Editing a nanobody against a Pseudomonas DUF7673 protein

The target was a DUF7673 domain-containing protein from Pseudomonas, possibly one domain of it: MKATLDPDTQHALELLLTTAQYDTEQGRVAASFLLSWWNDIDPPRFALTDVWVLNQELAQACAQLFSWLAVHHVPPDLLGFRVPFEALASAWRDRV

The starting nanobody, numbered sequentially along the chain: EVQLVESGGGLVQAGGSLRLSCVASGIISDGPLQAWYRQPPGNERDWVATILGRRTNYADSVKGRFTVSRDNAKNTLYLQMNSLEPEDTATYYCWDLEHQIWGQGTLVTVSS

Computed backbone of the complex, before any changes:
């Protein structure tokens, strides 16, 4: 079953996913933010002050997504984002 | 519209090697996050390998035997598969995060 995001939250999620695909400091922070939501066994470390690295648009995207998450207790898998999050975890996870 | 086309699959004896290619038709960013998955007969699609720029990672079952790489000039993702085992038999798919699309798949069959 697939839950539906409002347009603003959908945009925030997709902006963070797009940013996370780049091997940059902003990409790393976006990925770690998203993966802290995904209940992975070994997610990358995320500290709240890591958002200070992000430009304003990306930081606001994090805030939008967090506000949604605080009210809706839904994992990304149920939103249809399993493959994107799985790939993201595999890209940013420390080598085993 | 961007499409991904895998090629290079076929029948190979255990211990052999194959190189799969995934060519994108359309514009893909430099250093994209892309992945290989595989679907063994009668099973679900499983993650195999991921590449993002110089970062690579592999499923435990293929680590040391498979290598993912990308040629940005040719807009092509590769999977080099060495020391193939019958358990590697599957349809192999490439996936691209930017467009969230799959290729059509290429069948790899490893015989004993």
């Amino acid at each position: 079953m697939k839950a539906t995001l409002d347009p603003d939250t959908q945009h925030a999620l997709e902006l963070l996913l797009t940013t996370a695909q780049y091997d940059t400091e902003q990409g790393r922070v976006a990925a770690s933010f998203l993966l802290s939501w995904w209940n992975d066994i070994d997610p990358p470390r995320f500290a709240l002050t890591d958002v200070w690295v992000l430009n304003q648009e990306l930081a606001q995207a994090c805030a939008q997504l967090f506000s949604w998450l605080a009210v809706h207790h839904v994992p990304p898998d149920l939103l249809g984002f399993r493959v994107p999050f799985e790939a993201l975890a595999s890209a940013w996870r420390d080598r085993v | 519209e961007v499409q991904l086309v895998e090629s290079g699959g076929g029948l190979v004896q255990a211990g052999g090697s194959l190189r799969l290619s995934c060519v994108a038709s359309g514009i893909i960013s430099d250093g994209p996050l892309q992945a290989w998955y595989r679907q063994p007969p009668g099973n679900e699609r499983d993650w195999v390998a991921t590449i993002l720029g110089r970062r690579t990672n592999y499923a435990d079952s293929v680590k040391g035997r498979f290598t993912v790489s990308r040629d940005n000039a040719k807009n092509t993702l590769y999977l080099q598969m060495n020391s193939l085992e019958p358990e590697d038999t599957a349809t192999y798919y490439c996936w691209d995060l930017e467009h969230q699309i799959w290729g059509q798949g290429t069948l790899v069959t490893v015989s004993s």

Every structure here was computed, and every effect on binding is a prediction from those structures, not a measurement.

The first step was L52F, in the nanobody's CDR2, where Leu52 lay against the target's Gln21, Asp23, Ala91 and Trp92. The predicted effect was strongly unfavorable. The variant could not be placed reliably on the target, perhaps because a rigid ring fitted this spot less easily than leucine. The starting design remained the current lead.

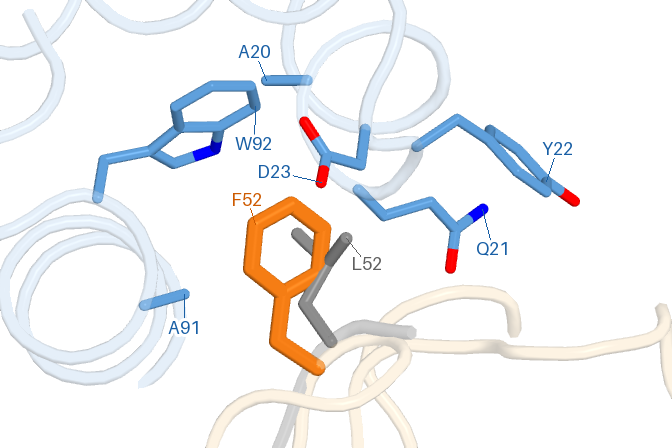
L52F beside the target's Gln21, Asp23, Ala91 and Trp92, with the old side chain in gray, the new one in orange and target residues in blue. Here and below, any dashes link polar atoms that lie close in one sampled model; the discussion ignores those that don't recur across predictions.

S29M replaced a CDR1 serine that touched and hydrogen-bonded to the target's Tyr22. Against the current lead, it likely tied on binding. Met29 found no lasting partner, and CDR2 loosened its contact with the target's Asp23 and Trp92. Meanwhile, the binder's Pro32 met Gln21 and Tyr22, and its Glu98 bonded to Gln21. These shifts may have offset each other, and the edit was not kept.

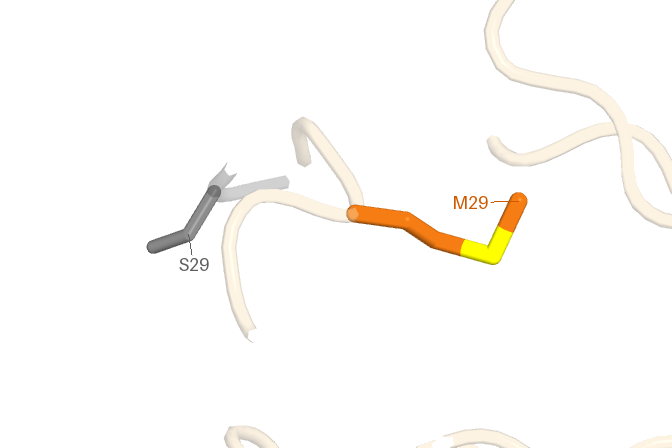
S29M, with the old binder laid onto the new pose and no target residue close enough to draw.

L33P changed a CDR1 leucine that nestled among the target's helical residues Gln21, Ala87, Leu88 and Ala91. Under this edit, predicted binding was far worse. No dependable bound structure emerged. Proline restricts the backbone and lacks an amide hydrogen, either of which could have disturbed the loop.

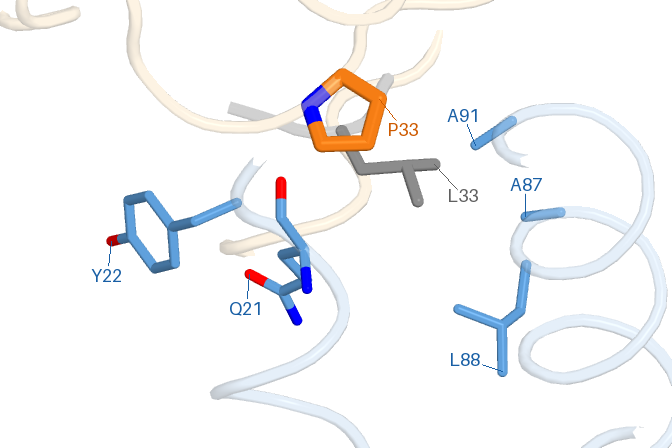
L33P near the target's Gln21, Ala87, Leu88 and Ala91.

Next came N57D, in CDR2. Asn57 rested against the target's Ser90 and hydrogen-bonded to its backbone. The edit was computed to be unfavorable, and it left the binding pose uncertain. Aspartate has nearly the same shape as asparagine but is charged and cannot donate a hydrogen bond, so it may have been a poor partner for that backbone.

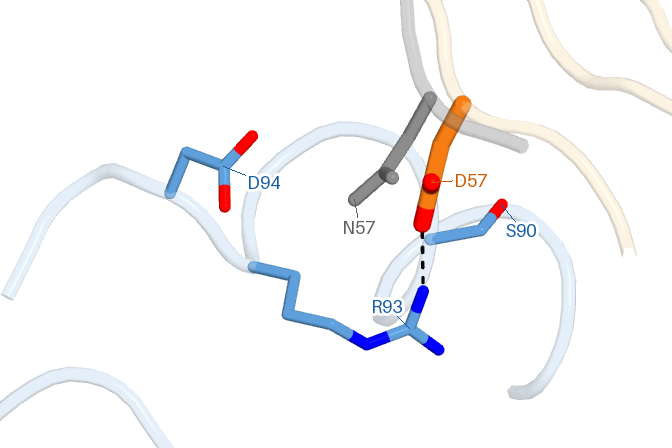
N57D near the target's Ser90, Arg93 and Asp94.

N57Q changed the same asparagine, with its bond to the target's Ser90, into a longer amide. Against the current lead, it likely lost on binding by a wide margin. Again the pose was unresolved. Since glutamine keeps the amide chemistry, the result suggested that reach and geometry mattered too.

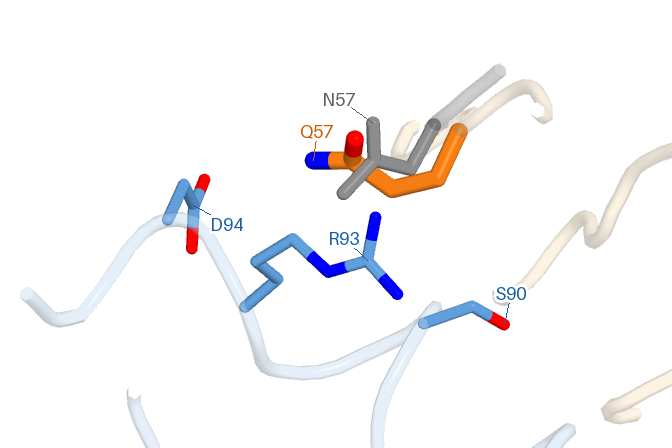
N57Q near the target's Ser90, Arg93 and Asp94.

L97F moved to CDR3, where Leu97 touched only the target's Pro84. With this edit, modelled binding was better. Phe97 kept Pro84 and also reached Leu17, Gln21 and Leu88, so covering more of this largely nonpolar helical surface plausibly helped in this setting. The binder's Trp47 and Asn57 also picked up the target's Arg93, and its Gln100 met Pro84, while Ser29 lost its bond to Tyr22. This variant became the current lead.

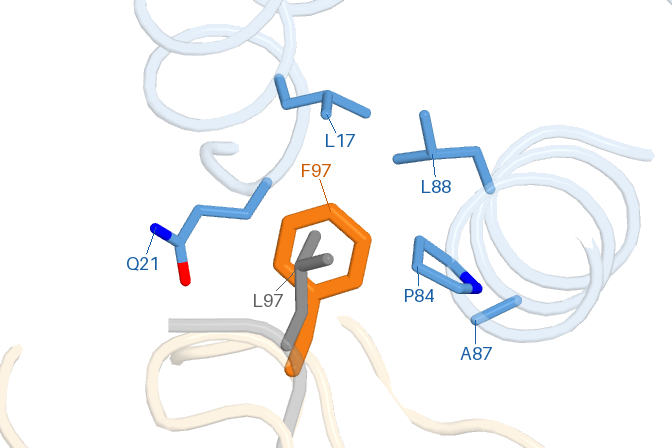
L97F among the target's Leu17, Gln21, Pro84, Ala87 and Leu88.

D30L swapped out a CDR1 aspartate that had no consistent contact with the target. The prediction was favorable, and the edit was carried forward. Leu30 made no consistent contact either, and the binder's Asn57 slipped away from the target's Arg93. The contacts did not explain the gain, though removing a charge or altering the loop's shape might have contributed.

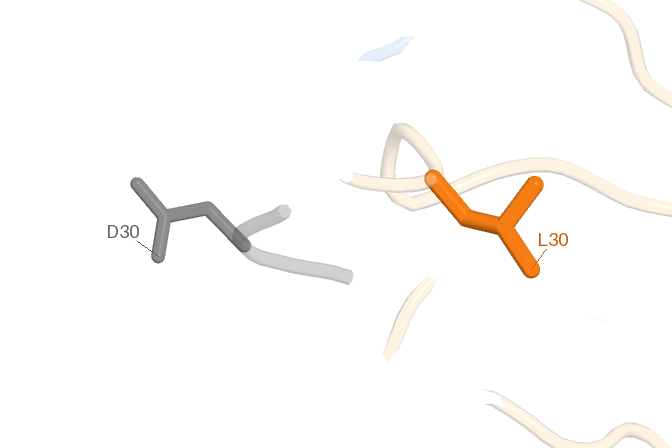
D30L, with the old binder laid onto the new pose and no target residue within drawing range.

L52M/R55I changed two CDR2 residues together. Leu52 by now touched the target's Gln21, Tyr22, Asp23, Ala91 and Trp92, while Arg55 formed a salt bridge with Asp23 and leaned on Trp92. Against the current lead, the pair likely won on binding, and both edits were kept. Met52 held all of leucine's partners except Tyr22, and Ile55 gave up arginine's contacts to lie beside the target's Arg95. The binder's Tyr37 and Asn57 regained Val83 and Arg93, respectively. Methionine's flexibility may have helped, as may removing a positive charge near Arg95, but neither edit could be credited alone.

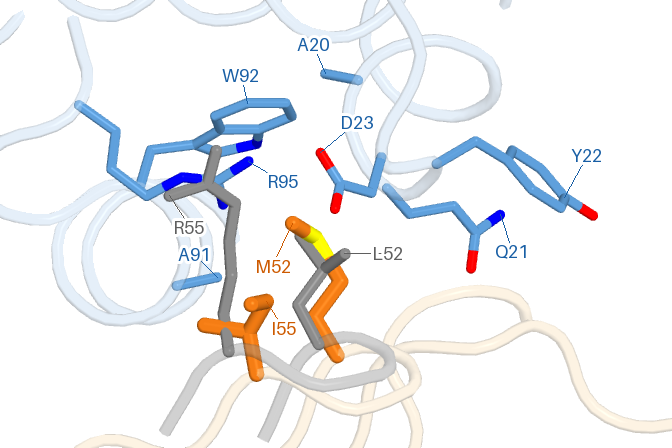
L52M/R55I near the target's Gln21, Asp23, Ala91, Trp92 and Arg95.

M52L/N57S restored leucine where Met52 met the target's Gln21, Asp23, Ala91 and Trp92, and shortened Asn57, which touched Ser90 and Arg93 and bonded to the Ser90 backbone. Under these edits, binding was expected to be much worse. Leu52 kept the same partners, and Ser57 preserved the hydrogen bond but lost the snug contact with Ser90 and Arg93. That hinted that the bond alone was insufficient, although the change at 52 could also have been responsible.

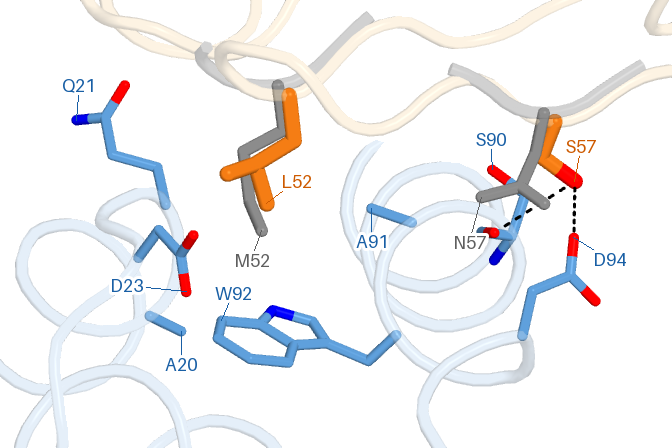
M52L/N57S near the target's Gln21, Asp23, Ser90, Ala91 and Trp92.

F97V put a small branched side chain in place of the CDR3 ring that spanned the target's Leu17, Gln21, Pro84 and Leu88. It was predicted to be highly unfavorable. Val97 reached only Gln21 and Pro84, and the binder's Trp95 lost Ala87. In exchange, its Leu33 touched Leu88, Ile55 touched Asp23 and Glu98 bonded to Thr18. With contacts shifting in both directions, they offered no clear reason for so large a drop.

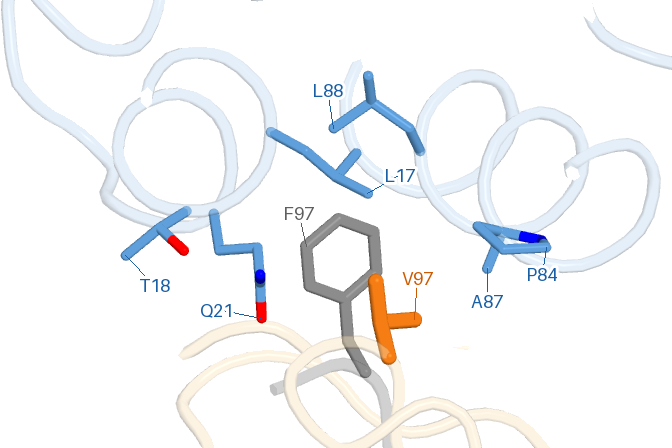
F97V with the target's Leu17, Thr18, Gln21, Pro84 and Leu88.

L33D introduced a charge where the binder's Leu33 now sat against the target's Gln21 and Ala91. Against the current lead, it likely lost heavily on binding. The variant had no convincing docked arrangement. A carboxylate facing the target's Ala87, Leu88 and Ala91 would probably have had to shed water with little compensation.

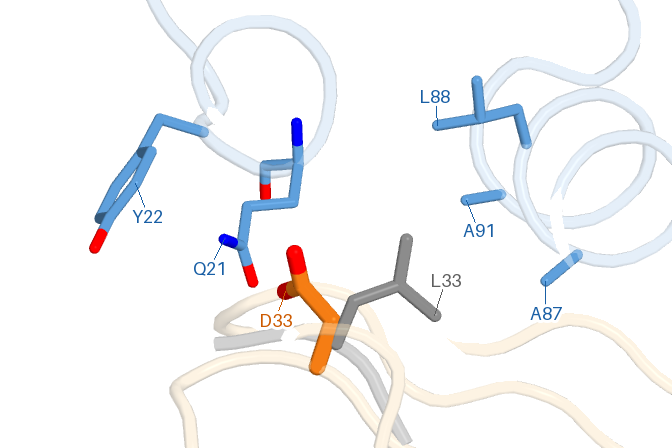
L33D laid onto the earlier design's pose, near the target's Gln21, Ala87, Leu88 and Ala91.

P32A removed a CDR1 proline that lay against the target's Gln21 and Tyr22. With alanine there, computed binding was worse. Ala32 kept only Tyr22. The binder's Leu33 gained a backbone-to-backbone hydrogen bond with Gln21 and a contact with Leu88, but its Thr50 lost a bond to Ser90, and Asn57 lost Arg93. The proline ring may have both supplied contact surface and steadied the loop.

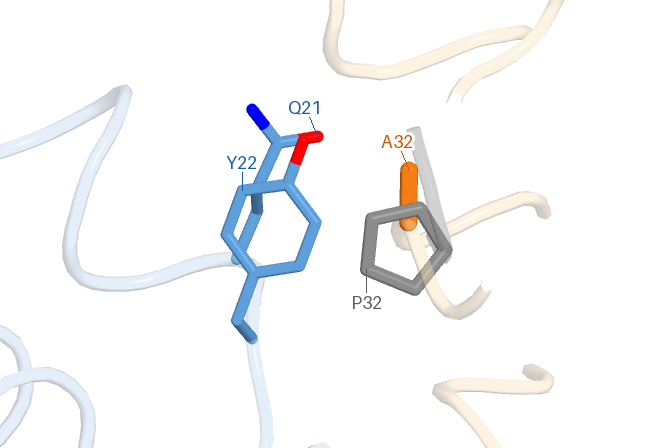
P32A beside the target's Gln21 and Tyr22.

M52F/E98R paired edits in CDR2 and CDR3. Met52 touched the target's Gln21, Asp23, Ala91 and Trp92, and Glu98 hydrogen-bonded to Gln21. The combination was modelled as unfavorable. Phe52 kept methionine's partners and added Tyr22, while Arg98 bonded to Tyr22 instead of Gln21. A strained fit for the ring would agree with the first step, but the charge reversal at 98 was another possible cause.

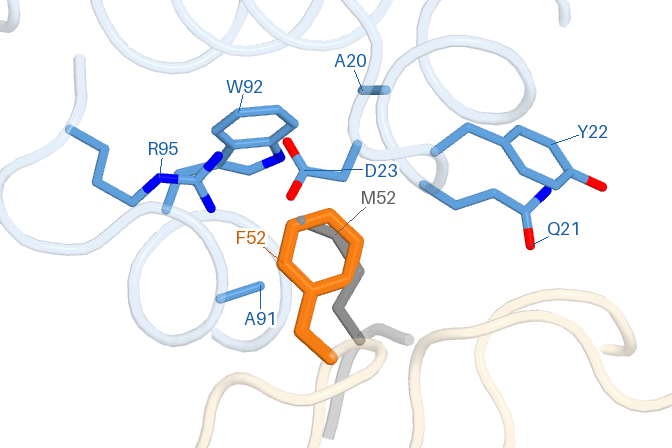
M52F among the target's Gln21, Tyr22, Asp23, Ala91 and Trp92.

L33P then returned on the updated binder, replacing the leucine that touched the target's Gln21 and Ala91. Against the current lead, it likely lost on binding by a large amount. This time a pose formed, with Pro33 keeping both partners. The binder's Asp60 even gained a salt bridge to the target's Arg93, though its Tyr37 lost Val83. The contacts hardly accounted for the result, leaving loop strain or a shallower fit as possibilities.

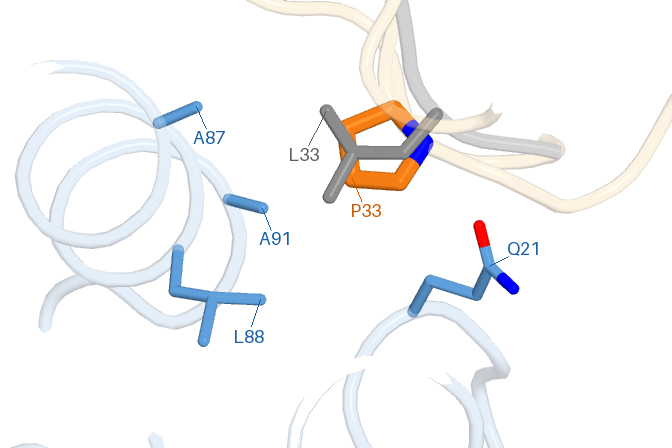
L33P near the target's Gln21, Ala87, Leu88 and Ala91.

L33F/F97L exchanged a leucine and a phenylalanine between CDR1 and CDR3. Leu33 touched the target's Gln21 and Ala91, and Phe97 covered Leu17, Gln21, Pro84 and Leu88. Under the swap, predicted binding was far worse. Phe33 added Ala87 and Leu88, but Leu97 retained only Gln21, and the binder's Gln100 also let go of Pro84. Crowding at 33 or the weakened hold on Pro84 could have been to blame.

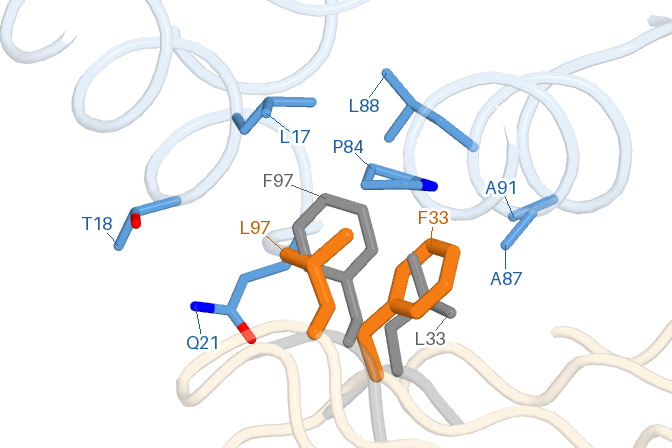
L33F/F97L among the target's Leu17, Gln21, Pro84, Ala87, Leu88 and Ala91.

I55L changed the branching of the CDR2 side chain lying against the target's Arg95. It had essentially no predicted effect. Leu55 made the same contact, suggesting that this spot beside a target loop accepted either shape. Ile55 stayed in the current lead.

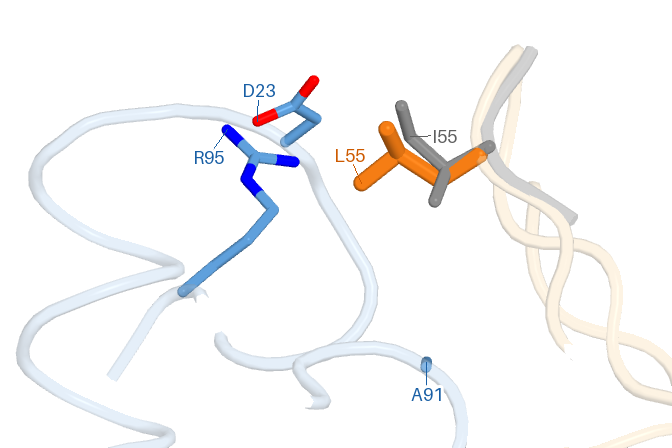
I55L near the target's Asp23, Ala91 and Arg95.

Q34M/F97T combined a CDR1 edit with one in CDR3. Gln34 had no persistent target contact, whereas Phe97 touched the target's Leu17, Gln21, Pro84 and Leu88. Against the current lead, the pair likely won on binding, and it took over. Met34 also stayed clear of the target, and Thr97 reached only Gln21 and Pro84. The binder's Leu33 gained Leu88 and its Glu98 settled against Thr18 with a hydrogen bond, while Trp95 lost Ala87. This closely resembled the pattern under F97V, so contacts could not explain the opposite outcome. Threonine's hydroxyl might have suited the neighborhood of Gln21, or Met34 might have supported the binder's own fold.

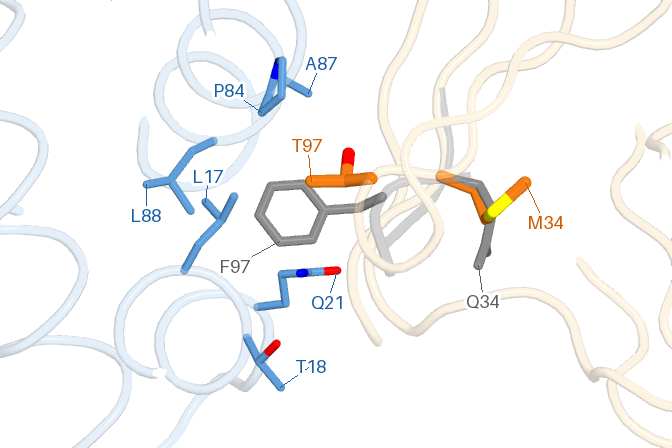
Q34M/F97T with the target's Leu17, Thr18, Gln21, Pro84 and Leu88.

M52Y placed a tyrosine where the CDR2 methionine met the target's Gln21, Asp23, Ala91 and Trp92. Under this edit, modelled binding was far worse. No trustworthy pose was found, in keeping with the idea that this site accommodated aromatic rings poorly.

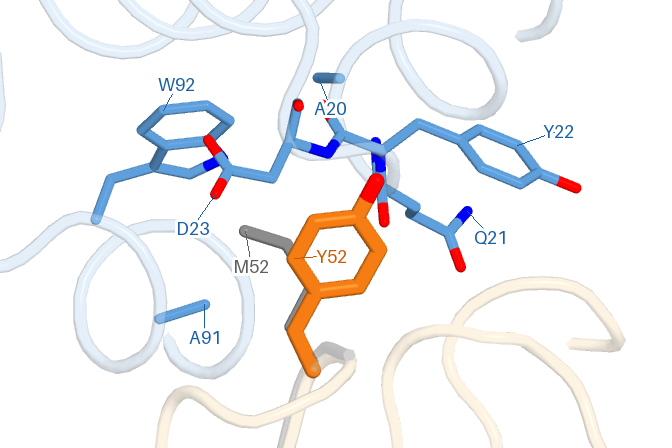
M52Y laid onto the earlier design's pose, near the target's Gln21, Asp23, Ala91 and Trp92.

The best design overall carried D30L/Q34M/L52M/R55I/L97T, with position 97 having passed through phenylalanine. It was predicted to bind far better than the start, and its interface was modelled with confidence.

Its sequence: EVQLVESGGGLVQAGGSLRLSCVASGIISLGPLMAWYRQPPGNERDWVATIMGRITNYADSVKGRFTVSRDNAKNTLYLQMNSLEPEDTATYYCWDTEHQIWGQGTLVTVSS

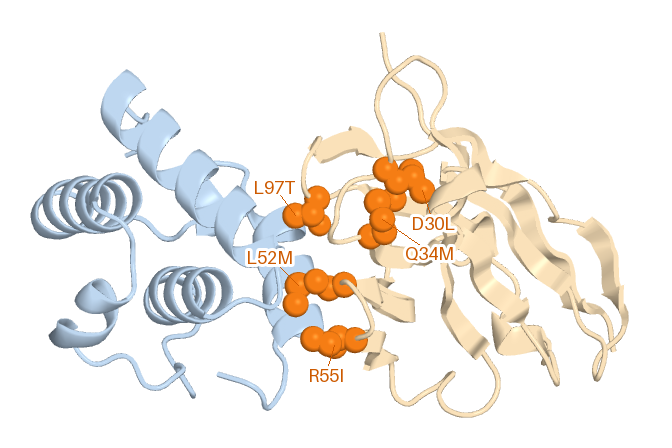
The final complex, with the target in pale blue, the binder in pale orange and side chains that differ from the start as orange spheres.

For this target, the predictions favor aliphatic side chains at the heart of the interface: the binder's Leu33 against the target's Gln21, Ala87, Leu88 and Ala91, and a flexible Met52 against Gln21, Asp23, Ala91 and Trp92. They also favor Pro32 beside the target's Gln21 and Tyr22, and Asn57 at the backbone of Ser90. Position 55 can take isoleucine or leucine next to the target's Arg95, with no apparent need for a salt bridge to Asp23. Position 97 follows no simple size rule: phenylalanine beat leucine and valine, yet threonine together with Met34 was predicted to do better still. Leu30 and Met34 belong in the favored design despite lacking direct contacts.

Around that core, the final model has the binder's Tyr37, Trp95, Gln100 and Trp102 covering the target's Val83 and Pro84 patch, Trp47 and Thr50 at Ser90, and Glu98 bonding to Thr18 and Gln21. None of these was edited alone, so their individual worth is unknown. The predictions argue against proline or aspartate at 33, aromatic rings at 52, alanine at 32, valine at 97, and even close relatives of asparagine at 57.